# A nanobody interface with a putative pre-16S rRNA nuclease

The target was a putative pre-16S rRNA nuclease from unclassified candidate division Zixibacteria.

Target sequence: MAEKVYLGIDYGERRIGLAKSDPTGLIASAYKTIAVKSLNAALREIAEDIAKWQVAGVVVGYPVAEDGGNFGERCLMVDDFIQRLRKYYQGPVYKIDERFSSAEAEQTLHLFHKKIRQDKGRVDRIAAAIILQRFLDERKDK

Starting nanobody, numbered sequentially along the chain: DVQLQESGGGLVQAGGSLRLSCAASGSLDLFFMAGWWRQAPGKEREFVARILGRSSPYLADSVKGRFTISIDSAENTLALQMNRLKPEDTAVYYCFAASDGRYWGQGTQVTVSS

Predicted complex (target, then binder):
Amino acid sequence: MAEKVYLGIDYGERRIGLAKSDPTGLIASAYKTIAVKSLNAALREIAEDIAKWQVAGVVVGYPVAEDGGNFGERCLMVDDFIQRLRKYYQGPVYKIDERFSSAEAEQTLHLFHKKIRQDKGRVDRIAAAIILQRFLDERKDK
Amino acid sequence: DVQLQESGGGLVQAGGSLRLSCAASGSLDLFFMAGWWRQAPGKEREFVARILGRSSPYLADSVKGRFTISIDSAENTLALQMNRLKPEDTAVYYCFAASDGRYWGQGTQVTVSS
Repeated sequence: MAEKVYLGIDYGERRIGLAKSDPTGLIASAYKTIAVKSLNAALREIAEDIAKWQVAGVVVGYPVAEDGGNFGERCLMVDDFIQRLRKYYQGPVYKIDERFSSAEAEQTLHLFHKKIRQDKGRVDRIAAAIILQRFLDERKDK
Repeated sequence: DVQLQESGGGLVQAGGSLRLSCAASGSLDLFFMAGWWRQAPGKEREFVARILGRSSPYLADSVKGRFTISIDSAENTLALQMNRLKPEDTAVYYCFAASDGRYWGQGTQVTVSS
């Protein structure tokens, strides 16, 4: 009965890609890209979407280093983003480890970068959808 | 706009096999996900299988071990191999693909007689 919408996030300093699940929680789709003019404005827009869709969980891509370390500058930026998001959102946040994505899913995203360079926002929200889809798949298997 | 066209549906006896194909007007390599949903008479549309990229399949519990999903990049087709079919598999099967948007086929009828 209770349908849960999850919000997927591909965080970047210039653009934030967003994806959301369908109400059944089976399929992620690209949703939108936020052009970051100020981080506070971007956070407020995300908070509005969380409220609009009654988001049950936020899923964020976490770019762990290939050797398993989490000390990279990119991980620190994502952690800071999550900490700032907590001003607006108190629900669950899930980090999805990007090291173990399938090689073909990564190659598909790479081809998007090469073929659609001038539409970087599109690539960002597709990346968010891939991140979210992996989260949904993991929950379904459990 | 990408157009998807299903083929391979038909009537088959229980225990039999069918192979569905989905042809796309654009390259399937540019979709992050593609798959199949089905709808039986009087029921809601239900997930069957999807593939993330070209080699990360996920199938519904009701079809695991019987169905296989794959992409043939050379033929630019998405396939659903359906084995050991049951009357409960009777439905219209819809191909879908996802990138910046979602695209659906028109559906192909599969009927499994007892």

All structures and effects described here are unverified computational predictions, not measurements.

## CDR1 and CDR2 against the target's helices

The first variant put leucine in place of the binder's Asp29, which grazed target Thr108 and Leu111, and tyrosine in place of Met33, which lay against target Ile27 and Gln133. Relative to the starting design, the pair lowered predicted affinity. No reliable pose emerged, leaving the cause unclear.

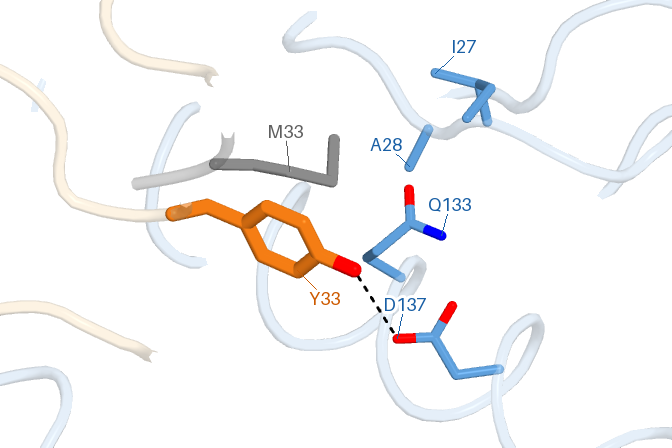
Tyrosine in place of Met33 near target Ile27, Gln133 and Asp137, with the old side chain gray, the new one orange and target residues blue. Each close-up shows one of several predicted models, with close polar atoms joined by dashes; the text goes by what most predictions agree on, which may be fewer bonds.

Next came arginine in place of Ser55, which made a backbone hydrogen bond to target Glu104, and serine in place of Tyr58, which rested on target Lys140. Checked in silico, this looked like a downgrade. Its placement was uncertain, though losing the aromatic ring may have cost packing.

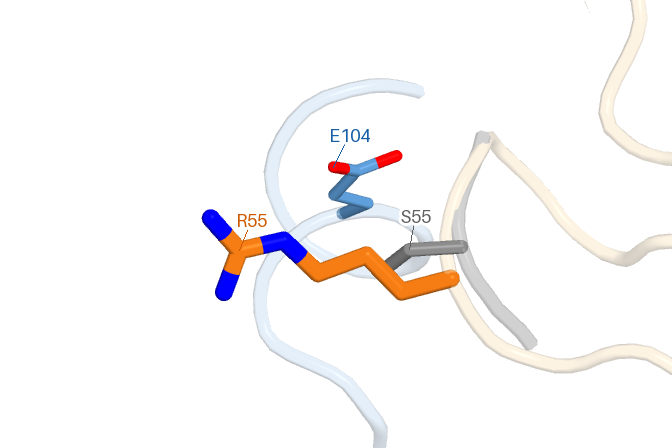
Arginine in place of Ser55 near target Glu104, overlaid on the earlier pose.

Methionine was tried in place of Phe32, which contacted target Ile126, Ala129 and Ile130, with isoleucine in place of Leu52, which met target Ala105. Computed affinity declined relative to the running best. No pose was dependable, but that hydrophobic patch may prefer a rigid ring to a flexible chain.

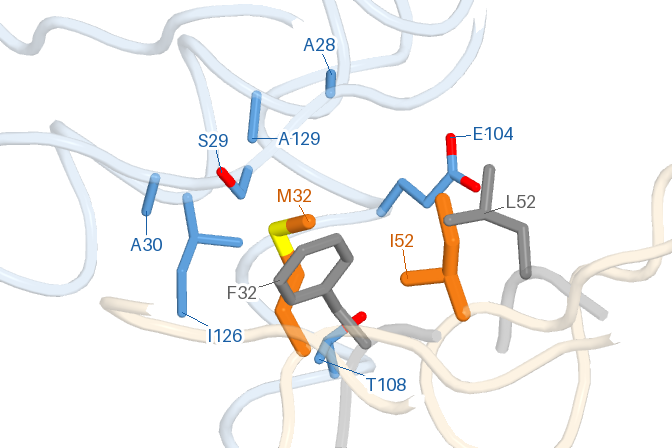
Methionine in place of Phe32 and isoleucine in place of Leu52, near target Glu104, Thr108, Ile126 and Ala129.

## CDR3 and the target's strand

Aspartate went in place of Ser99, which lay against target Phe112, and valine in place of Arg102, which hydrogen-bonded to target Ser29. Predicted affinity improved, making this the running best.

The pose shifted. Asp99 formed a salt bridge with target Arg122 and a backbone-to-backbone hydrogen bond with target Ala30, while Val102 settled on target Ile27. The binder's Phe32 reached target Phe112, and its Arg54 left target Glu104. Matching acid to base and hydrophobe to hydrophobe probably outweighed the losses.

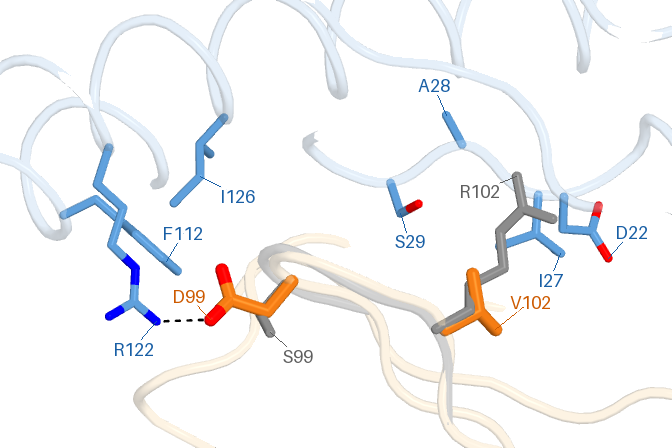
Aspartate in place of Ser99 and valine in place of Arg102 near target Ile27, Ser29 and Arg122, with the old binder overlaid on the new pose.

## Charged contacts and the hydrophobic patch

Glycine in place of Arg50, the salt-bridge partner of target Asp137, came with arginine in place of Pro57, which had no stable contact. The variant gave a large loss in predicted affinity and could not be placed reliably. Leaving Asp137 unpartnered was one plausible cause; a loosened CDR2 was another.

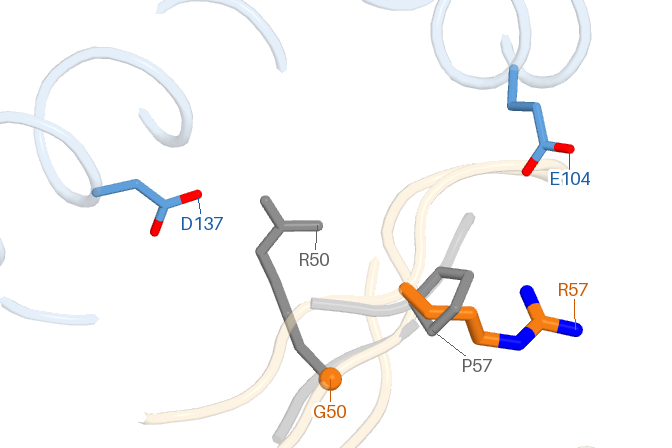
Glycine in place of Arg50 and arginine in place of Pro57 near target Glu104 and Asp137, overlaid on the earlier pose.

Another variant had aspartate in place of Leu30, which brushed target Phe112 and Arg122, and threonine in place of Ser55, which hydrogen-bonded to target Glu104. It roughly matched the running best in predicted binding and was not kept. Asp30 made a backbone hydrogen bond to Arg122, while Thr55 only skimmed target Leu111, so one polar contact may have offset another.

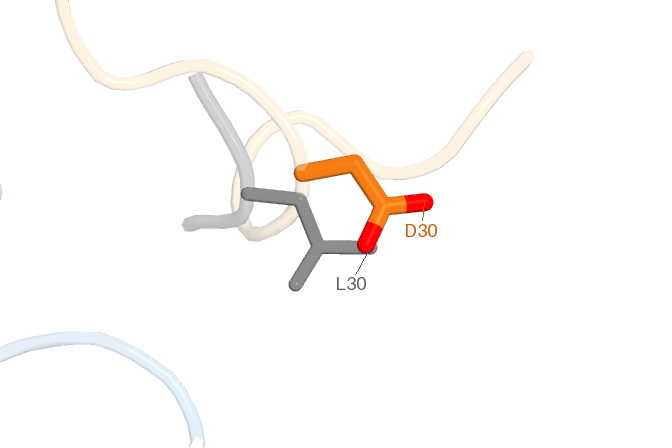
Aspartate in place of Leu30, with no target residue close enough to draw.

Alanine in place of Phe32 removed the ring lying among target Phe112, Ile126, Ala129 and Ile130, and glycine in place of Asp99 removed the acid paired with target Arg122. Against the running best, these mutations sharply lowered predicted affinity. No credible pose remained, probably because hydrophobic and electrostatic anchors went together.

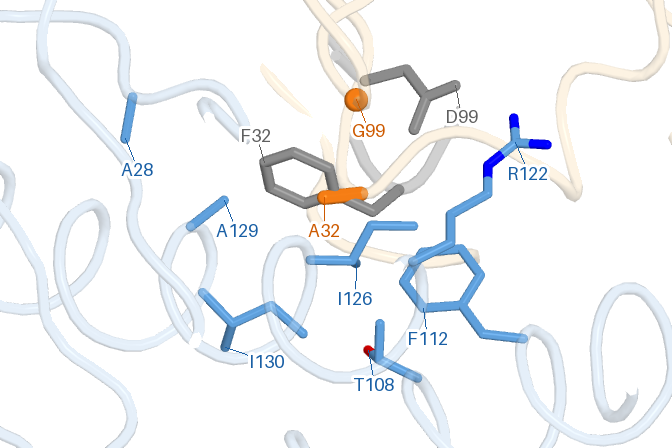
Alanine in place of Phe32 and glycine in place of Asp99, near target Phe112, Arg122, Ile126 and Ile130.

Serine in place of Gly53, which grazed target Thr108, was paired with leucine in place of Asp100, which formed a salt bridge with target Arg125. In silico, this looked like a weaker binder. Ser53 packed against Thr108, Leu100 met target Ala30 and Arg125, and the binder's Phe32 traded target Ile130 for Ser29. Packing apparently could not replace the charge pair.

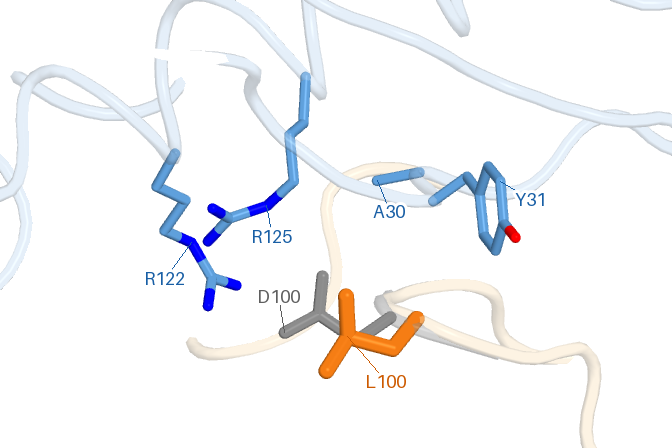
Leucine in place of Asp100 near target Ala30, Arg122 and Arg125.

Arginine went in place of Asp29, by then paired with target Lys115, and serine in place of Leu52, which lightly touched target Ala105 and Thr108. Modelled affinity fell below the running best. The pose was unresolved, but a positive charge beside Lys115 could have been repelled.

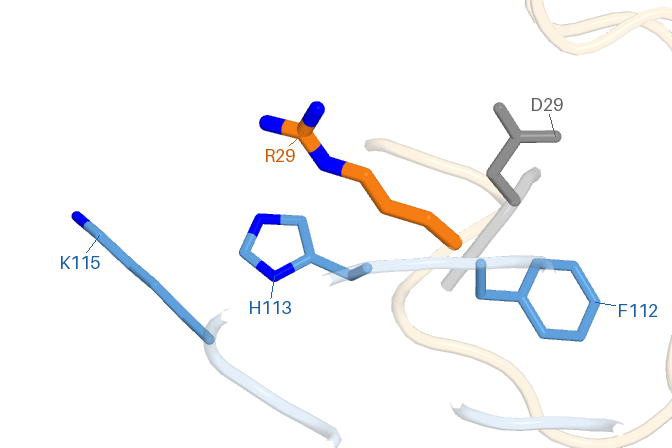
Arginine in place of Asp29 near target Phe112, His113 and Lys115.

Proline in place of Arg50 removed the partner of target Asp137, and isoleucine in place of Ser55 removed the hydroxyl near its hydrogen-bond partner, target Glu104. Predicted affinity was greatly reduced, with no trustworthy pose. Like glycine, proline offered Asp137 no hydrogen-bond donor, and it may also have distorted the backbone.

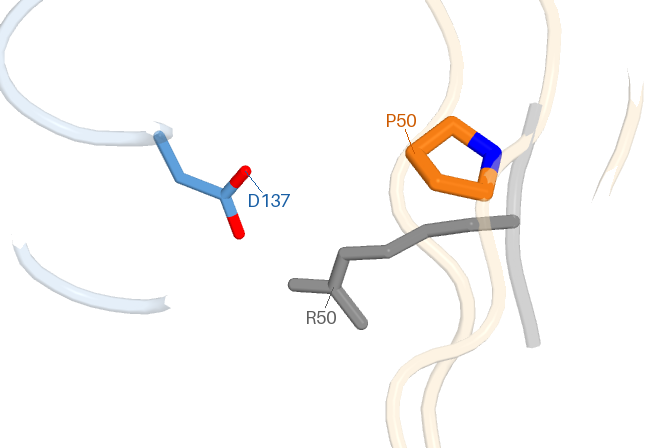
Proline in place of Arg50 near target Asp137, overlaid on the earlier pose.

Asparagine in place of Leu52 and aspartate in place of Gly53 altered residues that skimmed target Thr108, with Leu52 also near target Ala105. The result was a predicted affinity loss. Asn52 just reached target Glu104, and Asp53 grazed Thr108 and target Phe112. Neither polar group found a bonding partner, which may have left the cost of shedding water unpaid.

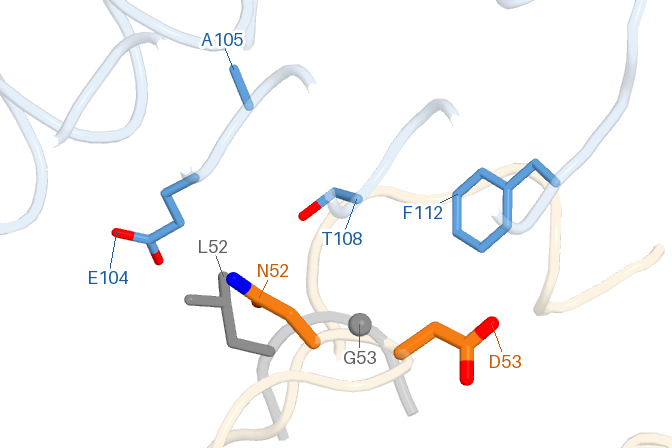
Asparagine in place of Leu52 and aspartate in place of Gly53, near target Glu104, Ala105, Thr108 and Phe112.

Tryptophan was tried in place of Leu30, in slight contact with target Phe112 and Arg122, alongside glutamate in place of Asp100, the partner of target Arg125. The variant was predicted to outperform the running best and replaced it. Trp30 made a backbone hydrogen bond to Arg122, and the binder's Trp37 reached target Lys140. Glu100 kept the salt bridge and added packing on target Ala30, suggesting that a longer acid fitted well.

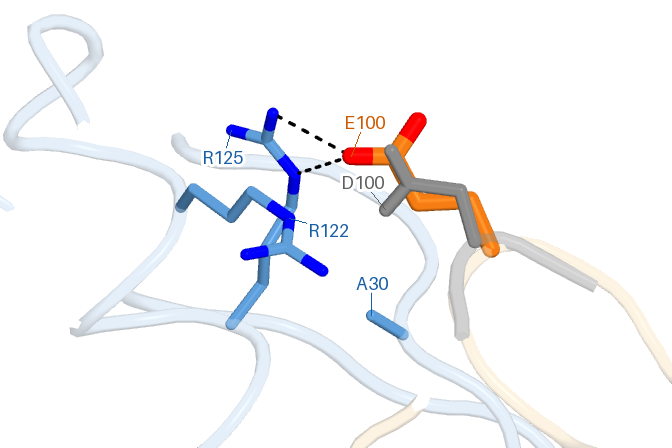
Glutamate in place of Asp100 near target Ala30, Arg122 and Arg125.

## CDR2 from target Leu111 to Asp141

Histidine went in place of Arg50, still paired with target Asp137; glutamine in place of Arg54, which grazed target Leu111; and valine in place of Ala98, which brushed target Ile27 and Ala28. Together they raised predicted affinity and were carried forward.

His50 hydrogen-bonded to Asp137 and lay against target Gln133, so a full salt bridge seemed unnecessary. Gln54 packed against Leu111, and Val98 against target Ser29. The binder's Trp30 exchanged its bond to target Arg122 for packing on target His113 and Lys115, while its Asp29 bonded backbone to backbone with His113. Closer fit at several sites probably outweighed contacts lost by the binder's Trp37 and Phe96.

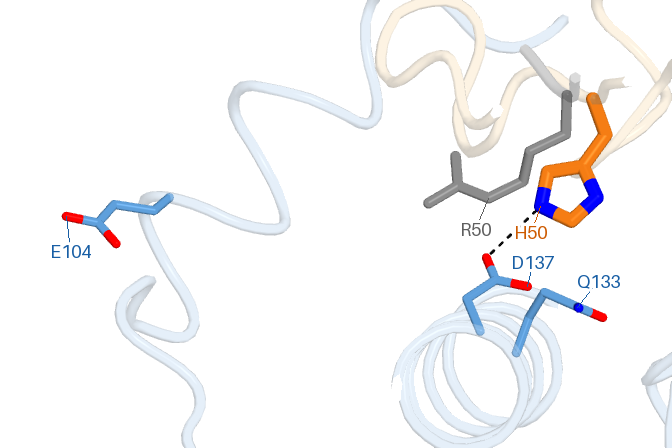
Histidine in place of Arg50 near target Glu104, Gln133 and Asp137.

Alanine in place of Gly53 and threonine in place of Ser55 each added a methyl group. Both old residues had skimmed target Leu111, and Gly53 also target Thr108 and Phe112. In silico this looked like an upgrade, and it became the running best. Ala53 packed against Phe112, Thr55 stayed peripheral, and the binder's Gln54 gained a hydrogen bond to Leu111's backbone. A small nonpolar group may have suited position 53 better than serine or aspartate had.

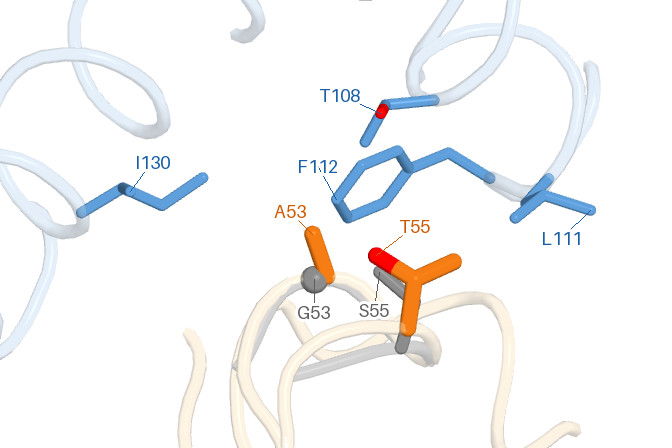
Alanine in place of Gly53 and threonine in place of Ser55, near target Thr108, Leu111 and Phe112.

Tyrosine went in place of Gln54, with its bond to target Leu111, and lysine in place of Tyr58, which now packed against and hydrogen-bonded to target Asp137 and Asp141. Computed affinity declined from the running best. Tyr54 lay against target Glu104, Ala105, Thr108 and Ile130, and Lys58 formed a salt bridge with Asp141. These gains apparently did not repay the lost hydrogen bonds.

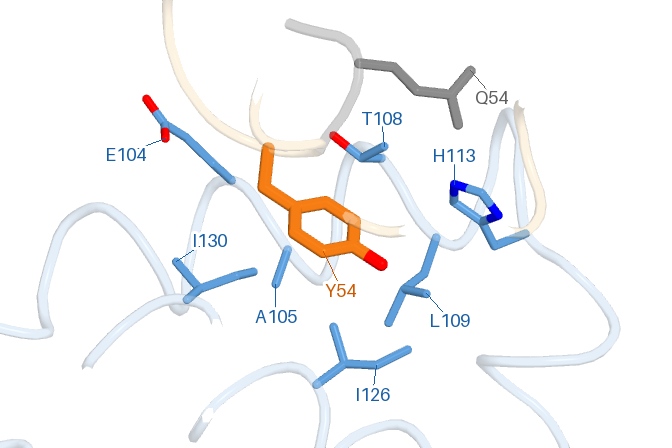
Tyrosine in place of Gln54 near target Glu104, Ala105, Thr108 and Ile130, with the old binder overlaid on the new pose.

## CDR1 and the target's Phe112–His113 loop

Phenylalanine in place of Asp29, which held target Phe112 and His113, came with aspartate in place of Trp30, which covered target His113, Lys115, Ile116 and Arg122. Predicted affinity was reduced. Phe29 only grazed Phe112 and Ile116, Asp30 made just a backbone hydrogen bond to Arg122, and the binder's Gln54 left target Leu111. CDR1 had probably lost its grip on the loop.

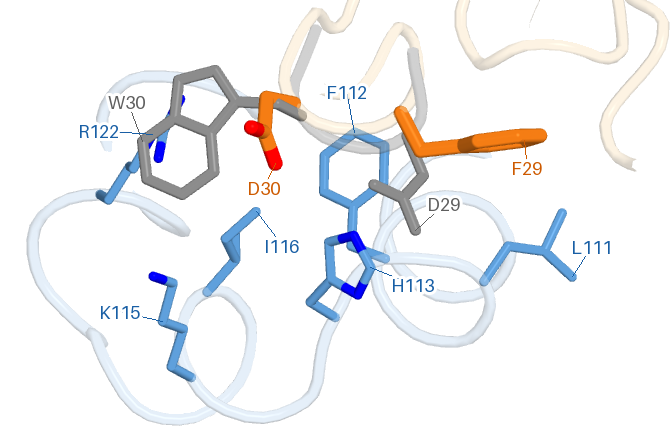
Phenylalanine in place of Asp29 and aspartate in place of Trp30, near target Phe112, His113, Lys115 and Arg122.

Leucine in place of Trp30 and arginine in place of His50 restored starting residues, removing the indole beside target His113 and the imidazole bonded to target Asp137. This gave a large predicted affinity loss. Arg50 regained its salt bridge and kept contact with target Gln133, but Leu30 merely brushed target Phe112 and Ile116, and the binder's Asp29 lost its hold on the loop. That pointed to tryptophan's loss, although the mutations were not separated.

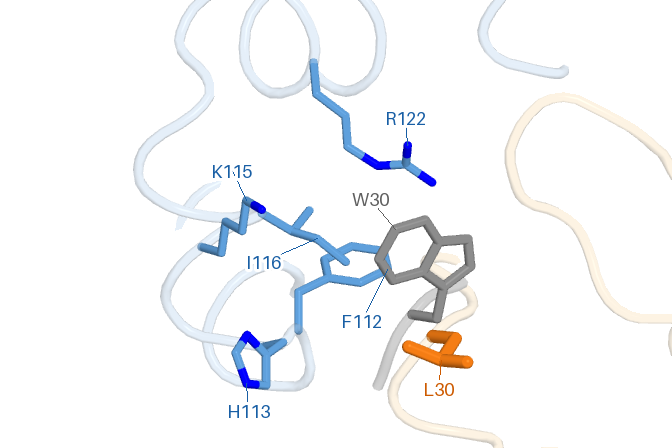
Leucine in place of Trp30 near target Phe112, His113, Lys115, Ile116 and Arg122.

## The complete interface

The best design overall was the variant that introduced Ala53 and Thr55, retaining Trp30, His50, Gln54, Val98, Asp99, Glu100 and Val102. It was predicted to bind far better than the start, with a confidently modelled interface.

Final sequence: DVQLQESGGGLVQAGGSLRLSCAASGSLDWFFMAGWWRQAPGKEREFVAHILAQTSPYLADSVKGRFTISIDSAENTLALQMNRLKPEDTAVYYCFAVDEGVYWGQGTQVTVSS

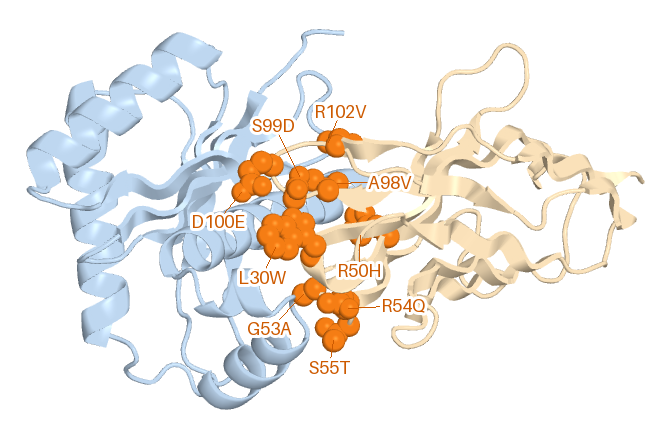
The final complex, with the target pale blue, the binder pale orange and side chains that differ from the start as orange spheres.

Because mutations came in groups, preferences at single positions remained inferences. The predictions favored aromatic residues in CDR1: Phe32 on the target's Phe112, Ile126, Ala129 and Ile130 patch, and Trp30 across target His113, Lys115, Ile116 and Arg122, with the binder's Asp29 bonded to His113's backbone. In CDR3 they favored acids at 99 and 100, near target Arg122 and Arg125, flanked by valines. In CDR2 they favored histidine at 50 as a partner for target Asp137, alanine at 53 against target Phe112, glutamine at 54 for target Leu111's backbone, and tyrosine at 58 for target Asp137 and Asp141.

They disfavored variants that replaced Asp29, Phe32, Leu52 or Tyr58, shrank Trp30, put glycine or proline at 50, made position 53 polar, or removed either CDR3 acid.